# Antibody substitutions against a YARHG domain-containing protein

The target is a YARHG domain-containing protein from Methyloligella: MRLSATILGLGLAFGGAALSATPAAAYTCGELWWLRNQIYHANGYCFKTRNAINTFGNAGCLYDNANSMPMSTTDRDAVATIKQQERYQGCR

The starting antibody Fv, with heavy (H:) and light (L:) chains each numbered sequentially and target residues left unprefixed, is: VH: DVQLQQSGAELVRPGASVKLSCKASGYTFTDYFMHWVKQTPVHGLEWIGAIDPYDGRSAYSQKFKGKATKTADKSSSTAYMELRSLTSEDSAVYYCTIAGTLLSELNYWGQGTLVTVSS VL: DIVMTQSPKSMSMSVGERVTLSCKASENVNYLLSWYQQKPEQSPKLLIYGASNRYTGVPDRFTGSGSATDFTLTLSSVQAEDLADYYCGQGASRDITFGAGTKLELK

The two are predicted to dock like this:
Amino acid sequence: MRLSATILGLGLAFGGAALSATPAAAYTCGELWWLRNQIYHANGYCFKTRNAINTFGNAGCLYDNANSMPMSTTDRDAVATIKQQERYQGCR
Amino acid sequence: DVQLQQSGAELVRPGASVKLSCKASGYTFTDYFMHWVKQTPVHGLEWIGAIDPYDGRSAYSQKFKGKATKTADKSSSTAYMELRSLTSEDSAVYYCTIAGTLLSELNYWGQGTLVTVSS
Amino acid sequence: DIVMTQSPKSMSMSVGERVTLSCKASENVNYLLSWYQQKPEQSPKLLIYGASNRYTGVPDRFTGSGSATDFTLTLSSVQAEDLADYYCGQGASRDITFGAGTKLELK
Repeated sequence: MRLSATILGLGLAFGGAALSATPAAAYTCGELWWLRNQIYHANGYCFKTRNAINTFGNAGCLYDNANSMPMSTTDRDAVATIKQQERYQGCR
Repeated sequence: DVQLQQSGAELVRPGASVKLSCKASGYTFTDYFMHWVKQTPVHGLEWIGAIDPYDGRSAYSQKFKGKATKTADKSSSTAYMELRSLTSEDSAVYYCTIAGTLLSELNYWGQGTLVTVSS
Repeated sequence: DIVMTQSPKSMSMSVGERVTLSCKASENVNYLLSWYQQKPEQSPKLLIYGASNRYTGVPDRFTGSGSATDFTLTLSSVQAEDLADYYCGQGASRDITFGAGTKLELK
């Protein structure tokens, strides 16, 4: 099942100061890692690291190289956004 | 809502080929991998492989490479599986099925197609 | 391939009894274990995913537990409609593999 961009809000929040929105709570490094790899999993990526295999498995995976995955523009943009946030937070 | 409607039973001779169909409805066909599973009394459930209907790329269990070929037609929301060089070992019920969040979670199954290979 | 071993092969129970089915994996599959129910003349249905999560509509009497290599499916009080074959399946490796099944019969 492929994710849509609307699932990946770091941003919109409601209430608080005058704007009727509060920012969503920041995601932890573990949550960002999970969201990014869920997108890869949904697109059939064959994981190489023990942690990803233990979390998602490789059942029925199709693509050994992430560059060869035919990801939608929405999924590519979501991955890029998550990677940028991981870098910003200093995630390993 | 989600339905996987499989083609009818097949009675075929050894050496022939058969092409099974699985018509999907109630969801976006290209958003889910299609899996095929063989069932016999002797071996139980055996996973044959998966196809990404978005671009047609497929993975096969090692046992079924050379035996099974999967395709998908986006315009009709139909997955196909061809079994070739049939023998009595290919007599089985064949299911199409789709996964949920994890690809290992096969949460919607077709009704199955019985293939009988007899001389 | 990861071999899934189910036991027992079959069992006969009375309505209301507690039953426990075993599934063992030849390699660590973490929590990537599902349970399926197949009633006579029907296709399989997903009961449990992620070792312990009940799928939508599955009654509370079904409980999955375990991790790594040892898993159980427990029915707290068997009902007549639970007559079926039960299969476990793993999704850690590229090839999905299933156990041979356990047949639950009512006395």

All structures and outcomes here are computed predictions, and none has been checked by experiment.

## Step 1: H:A59->M and L:N30->L

What happens with methionine in CDR-H2 and leucine in CDR-L1?

Result: The pair is expected to hurt badly. Originally, H:A59 grazes target G60, C61 and L62, while L:N30 rests against N54 and hydrogen-bonds to its backbone, which a leucine side chain cannot do. The variant has no reliable binding pose, and neither substitution can be blamed alone.

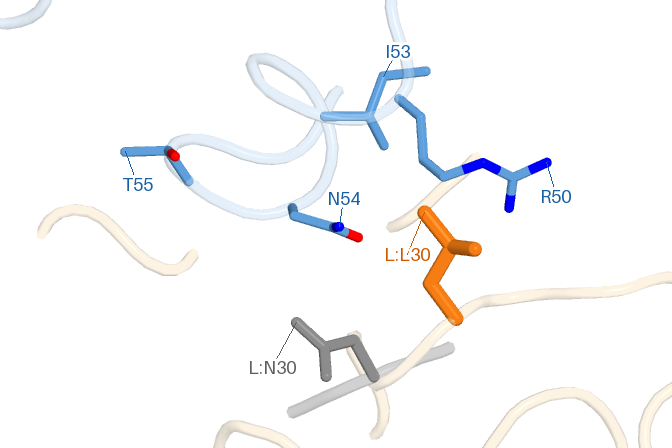
L:N30->L near target I53, N54 and T55, with the old side chain gray, the new one orange and target residues blue. The close-ups each come from a single predicted structure, whose polar contacts are dashed; the text counts only contacts that most of the models share.

## Step 2: H:F33->W and L:G91->A

How does the starting design take larger residues in CDR-H1 and CDR-L3?

Result: This is a large predicted loss. H:F33 lies against target N43, G44 and L62, and the L:G91 backbone hydrogen-bonds with those of N58 and A59. Either enlargement might crowd the interface, but the variant cannot be placed with confidence, so the cause stays open.

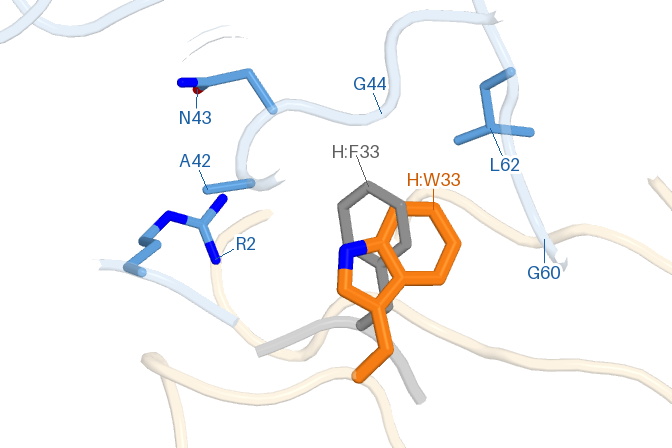
H:F33->W near target N43, G44 and L62.

## Step 3: H:T101->L

What does leucine do at this CDR-H3 position?

Result: The prediction is essentially unchanged. Threonine only brushes target M1, Q38 and H41. Leucine packs against the target's L3 and Q38, and its backbone hydrogen-bonds to Q38. The added contact brings no evident benefit, and the starting design stays.

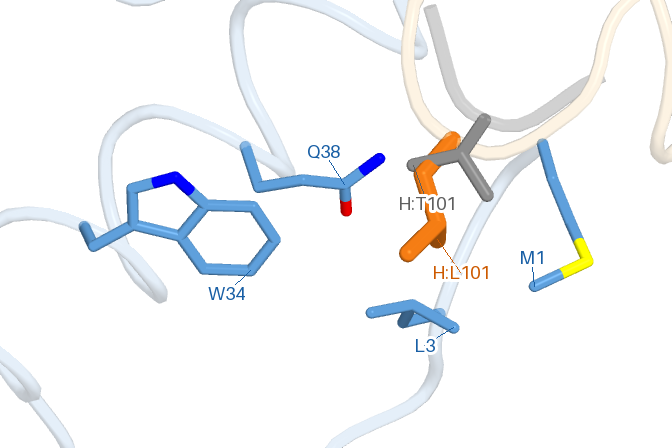
H:T101->L near target M1, L3 and Q38.

## Step 4: L:L32->I

Does moving a side-chain branch in CDR-L1 matter?

Result: It is expected to make little difference. Both isomers offer a nonpolar surface to target F56. Elsewhere, small packing gains in CDR-H2 accompany the loss of the H:D52 hydrogen bond to Y63. Leucine is retained.

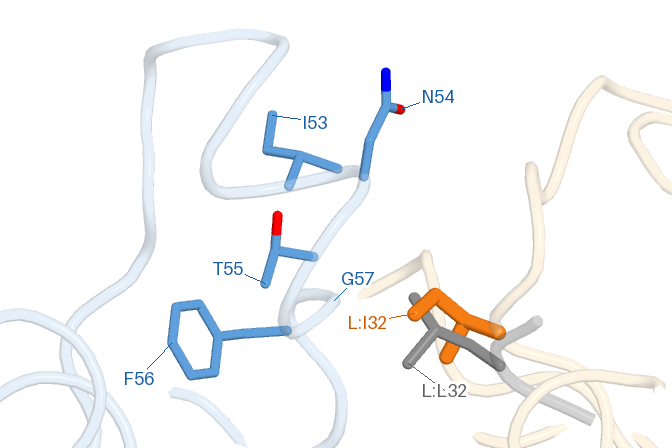
L:L32->I near target F56 and G57.

## Step 5: H:S104->T

What follows from adding a methyl group in CDR-H3?

Result: The predicted effect is neutral, and serine stays. It only skims target A59, and threonine makes no lasting contact. Neighboring H:L102 loses its packing on F56 and H:L103 its backbone bond to H41, suggesting that these contacts are not decisive.

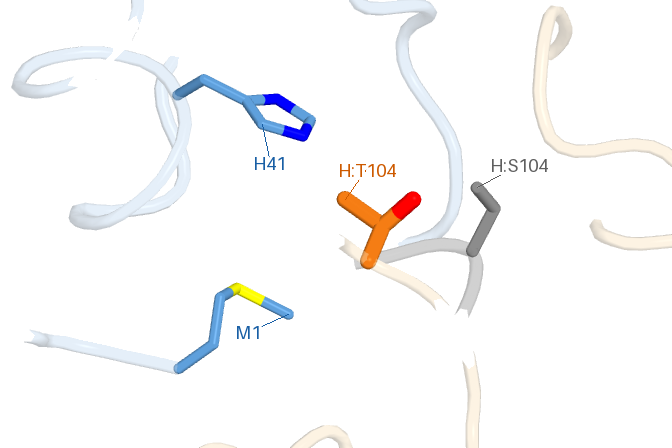
H:S104->T with target M1 and H41, the old binder superimposed on the new pose.

## Step 6: L:L32->H

How does a polar ring fare in CDR-L1?

Result: Histidine is expected to help, giving the best design so far. Leucine only packs against target F56. Histidine keeps that contact, adds G57, and hydrogen-bonds to the backbone of I53, N54 and G57, although H:L103 leaves H41. A ring that both packs and bonds probably suits the exposed backbone at this helix end.

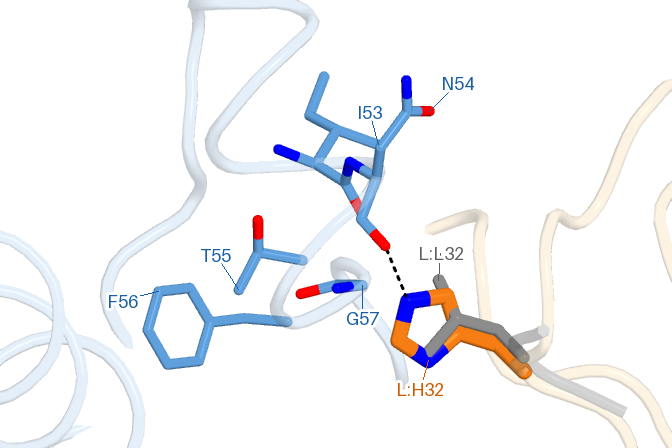
L:L32->H near target I53, N54, F56 and G57.

## Step 7: L:S93->N

With L:H32 in place, what does an amide do in CDR-L3?

Result: It brings a predicted loss. Both residues bond backbone to backbone with target A59, but L:G91 now loses its bond to N58. The larger side chain may disturb the pairing of the loops, and renewed contact between H:L103 and H41 does not compensate.

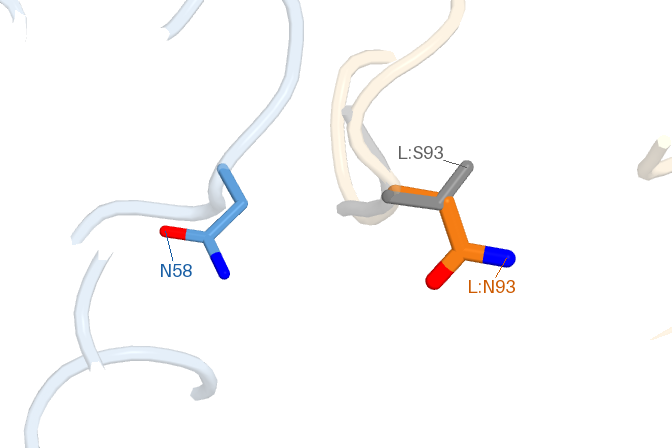
L:S93->N near target N58.

## Step 8: L:A92->P

What is the effect of proline in CDR-L3?

Result: It is expected to hurt severely. The alanine backbone hydrogen-bonds with that of target N58, whereas the variant has no dependable pose. Proline lacks an amide hydrogen and restricts the backbone, and either property could break this pairing.

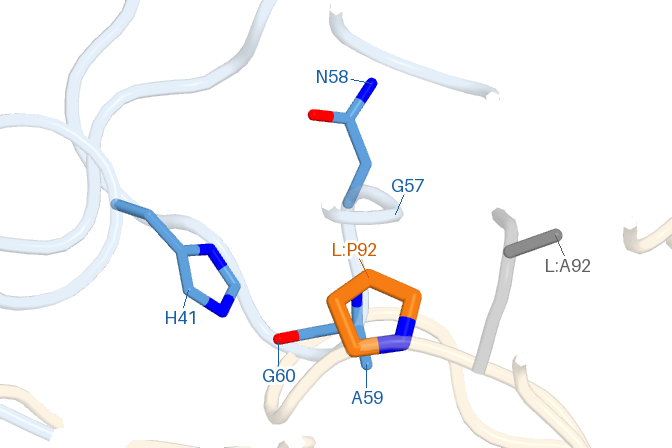
L:A92->P near target G57, N58 and A59, the variant superimposed on the earlier design's pose.

## Step 9: L:G91->E

How does glutamate compare with glycine in CDR-L3?

Result: The outcome is a predicted loss. Glutamate keeps the backbone bond to target A59 and packs against it, but gives up the bond to N58. Glycine's small size or flexibility may let the loops fit together more closely.

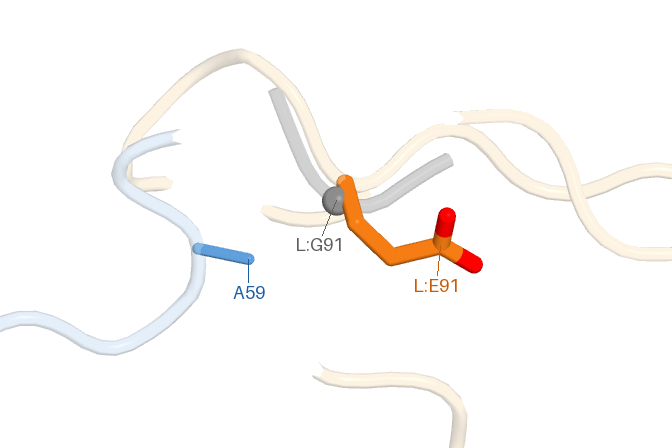
L:G91->E near target A59.

## Step 10: L:N30->R

What does a long, positive side chain do in CDR-L1?

Result: Arginine is expected to hurt considerably. It packs against target N54, as asparagine does, and adds a hydrogen bond to it. However, L:H32 loses its bond to I53 and L:G91 its bond to N58, so the bulkier residue may unsettle its neighbors.

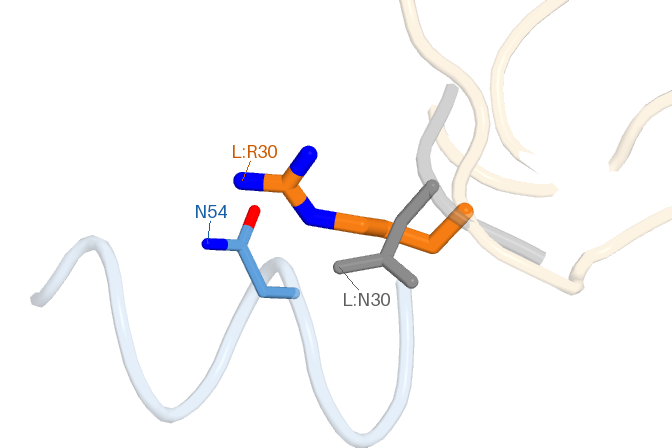
L:N30->R near target N54.

## Step 11: H:D55->L

What happens when a CDR-H2 acid becomes nonpolar?

Result: A loss is predicted. Aspartate hydrogen-bonds to target Y63; leucine cannot, and lies against P70 instead. H:Y54 loses its own contact with P70, and H:T30 its backbone bond to R2. The new packing seems a poor exchange.

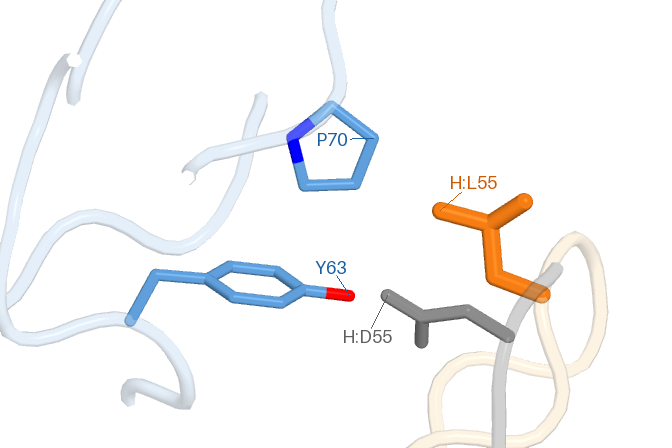
H:D55->L near target Y63 and P70.

## Step 12: H:Y54->E

How does an acid compare with an aromatic ring in CDR-H2?

Result: No real change is expected, so tyrosine remains. Both side chains rest against target P70, which suggests that this contact does not require a ring.

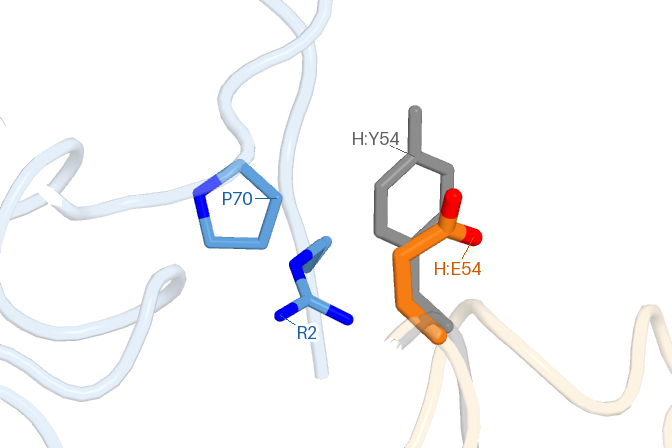
H:Y54->E near target R2 and P70.

## Step 13: L:H32->N

What does asparagine do in place of the CDR-L1 histidine?

Result: It gives a large predicted loss. Asparagine still bonds to the backbone of target I53 and N54, but loses the bond to G57 and the packing on F56 and G57. Leucine and isoleucine offer only packing here, and asparagine only bonds, so histidine's advantage probably lies in combining them.

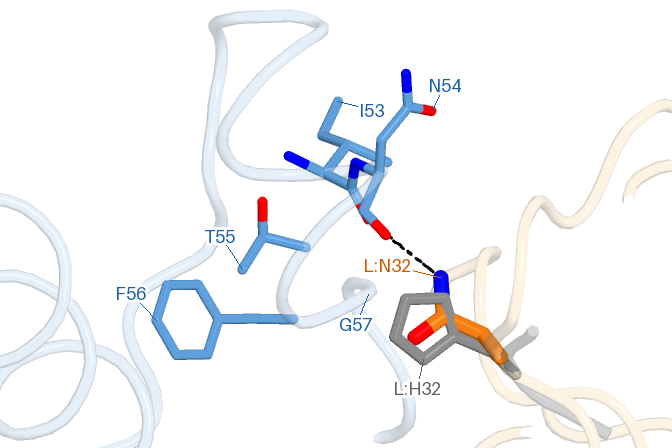
L:H32->N near target I53, N54, F56 and G57.

## Step 14: H:D55->E

Does the length of this CDR-H2 acid matter?

Result: Lengthening it is expected to hurt. Glutamate keeps the hydrogen bond to target Y63 and reaches P70, yet H:T30 loses its bond to R2, as it does with leucine. Bonding to Y63 is evidently not enough; aspartate's compact, polar shape may better preserve the surrounding contacts.

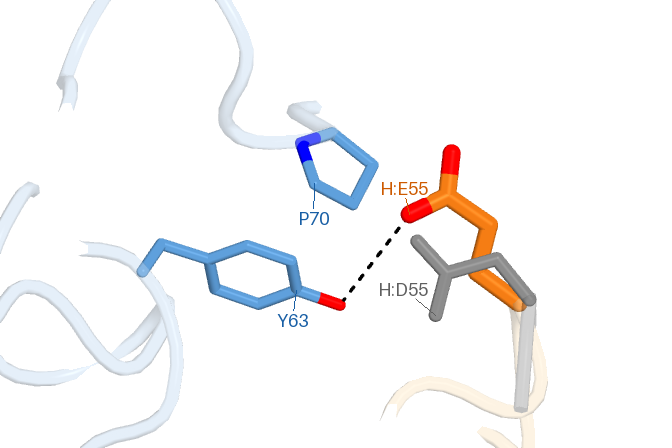
H:D55->E near target Y63 and P70.

## Step 15: H:T101->S and L:A92->F

What comes of a smaller residue in CDR-H3 and a larger one in CDR-L3?

Result: Together they give a predicted gain and become the best design so far. Serine, like threonine, hardly reaches target M1. Phenylalanine preserves the backbone bond to N58 and adds nonpolar packing on I53. L:R94 gains contact with C46, while L:H32 loses its bond to I53. The new ring is a plausible contributor, but neither substitution is tested alone.

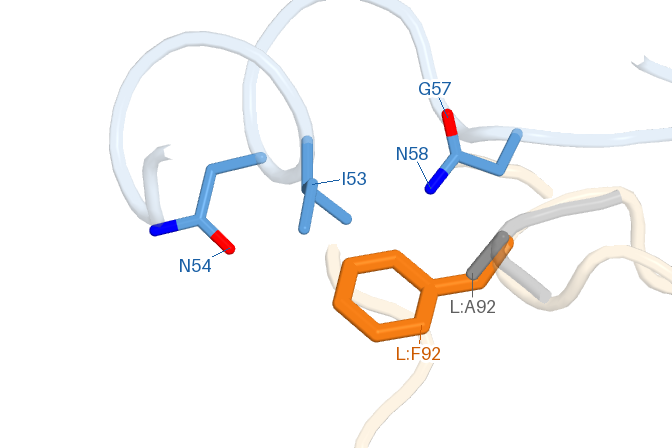
L:A92->F near target I53, N54 and N58.

## Step 16: L:S93->A

What does removing a CDR-L3 hydroxyl do to this design?

Result: The prediction holds about level, and serine is kept. The backbone bond to target A59 disappears, leaving alanine in faint contact with N58, A59 and G60. Given the asparagine result, small size may matter more here than that bond.

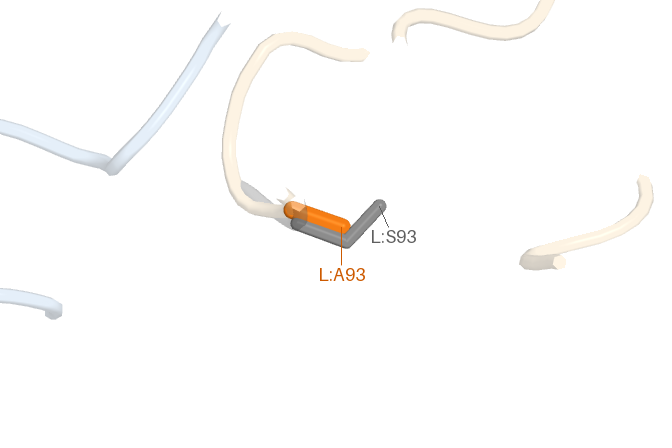
L:S93->A, with no target residue close enough to be drawn.

## Step 17: H:F33->H

How does a smaller, more polar ring fare in CDR-H1?

Result: It is expected to help and is carried forward. Phenylalanine packs against target G44 and L62, and histidine against L62 alone. The contacts do not explain the gain.

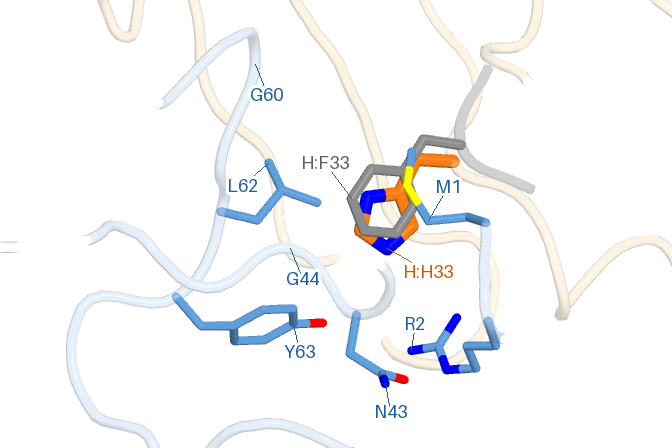
H:F33->H near target G44 and L62.

## The final design

The best design overall carries H:F33->H, H:T101->S, L:L32->H and L:A92->F. It shows a large predicted gain over the start and has a confidently modelled interface.

Its sequence is: VH: DVQLQQSGAELVRPGASVKLSCKASGYTFTDYHMHWVKQTPVHGLEWIGAIDPYDGRSAYSQKFKGKATKTADKSSSTAYMELRSLTSEDSAVYYCTIAGSLLSELNYWGQGTLVTVSS VL: DIVMTQSPKSMSMSVGERVTLSCKASENVNYHLSWYQQKPEQSPKLLIYGASNRYTGVPDRFTGSGSATDFTLTLSSVQAEDLADYYCGQGFSRDITFGAGTKLELK

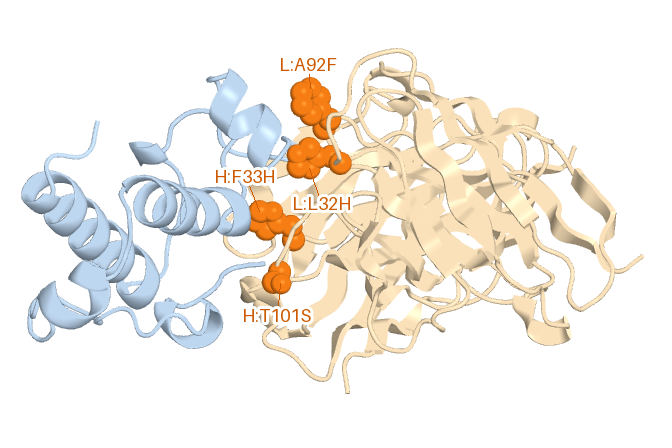
The whole final complex, with the target pale blue, the binder pale orange and side chains that differ from the start as orange spheres.

## What this target wants from a binder

The predictions favor a CDR-L3 that pairs backbone to backbone with target N58 through G60. That means glycine at L:91, a small residue at L:93, and no proline at L:92, where phenylalanine can cover I53. L:R94 packs against C46 and C61 and forms a salt bridge with D64, though no step tests it.

At the target's N54 to G57 stretch, they favor histidine at L:32, which both packs and bonds to backbone, with asparagine kept at L:30. On the heavy chain, they favor histidine at H:33 against L62 and aspartate at H:55 against Y63. The untested H:D52 and H:R57 add salt bridges to R2 and D64, respectively, while H:54, H:101 and H:104 tolerate the alternatives tried.

The choices to avoid are arginine at L:30, asparagine at L:32 or L:93, glutamate at L:91, and leucine or glutamate at H:55. In these predictions, an added contact seldom pays when it costs the hydrogen bonds around it.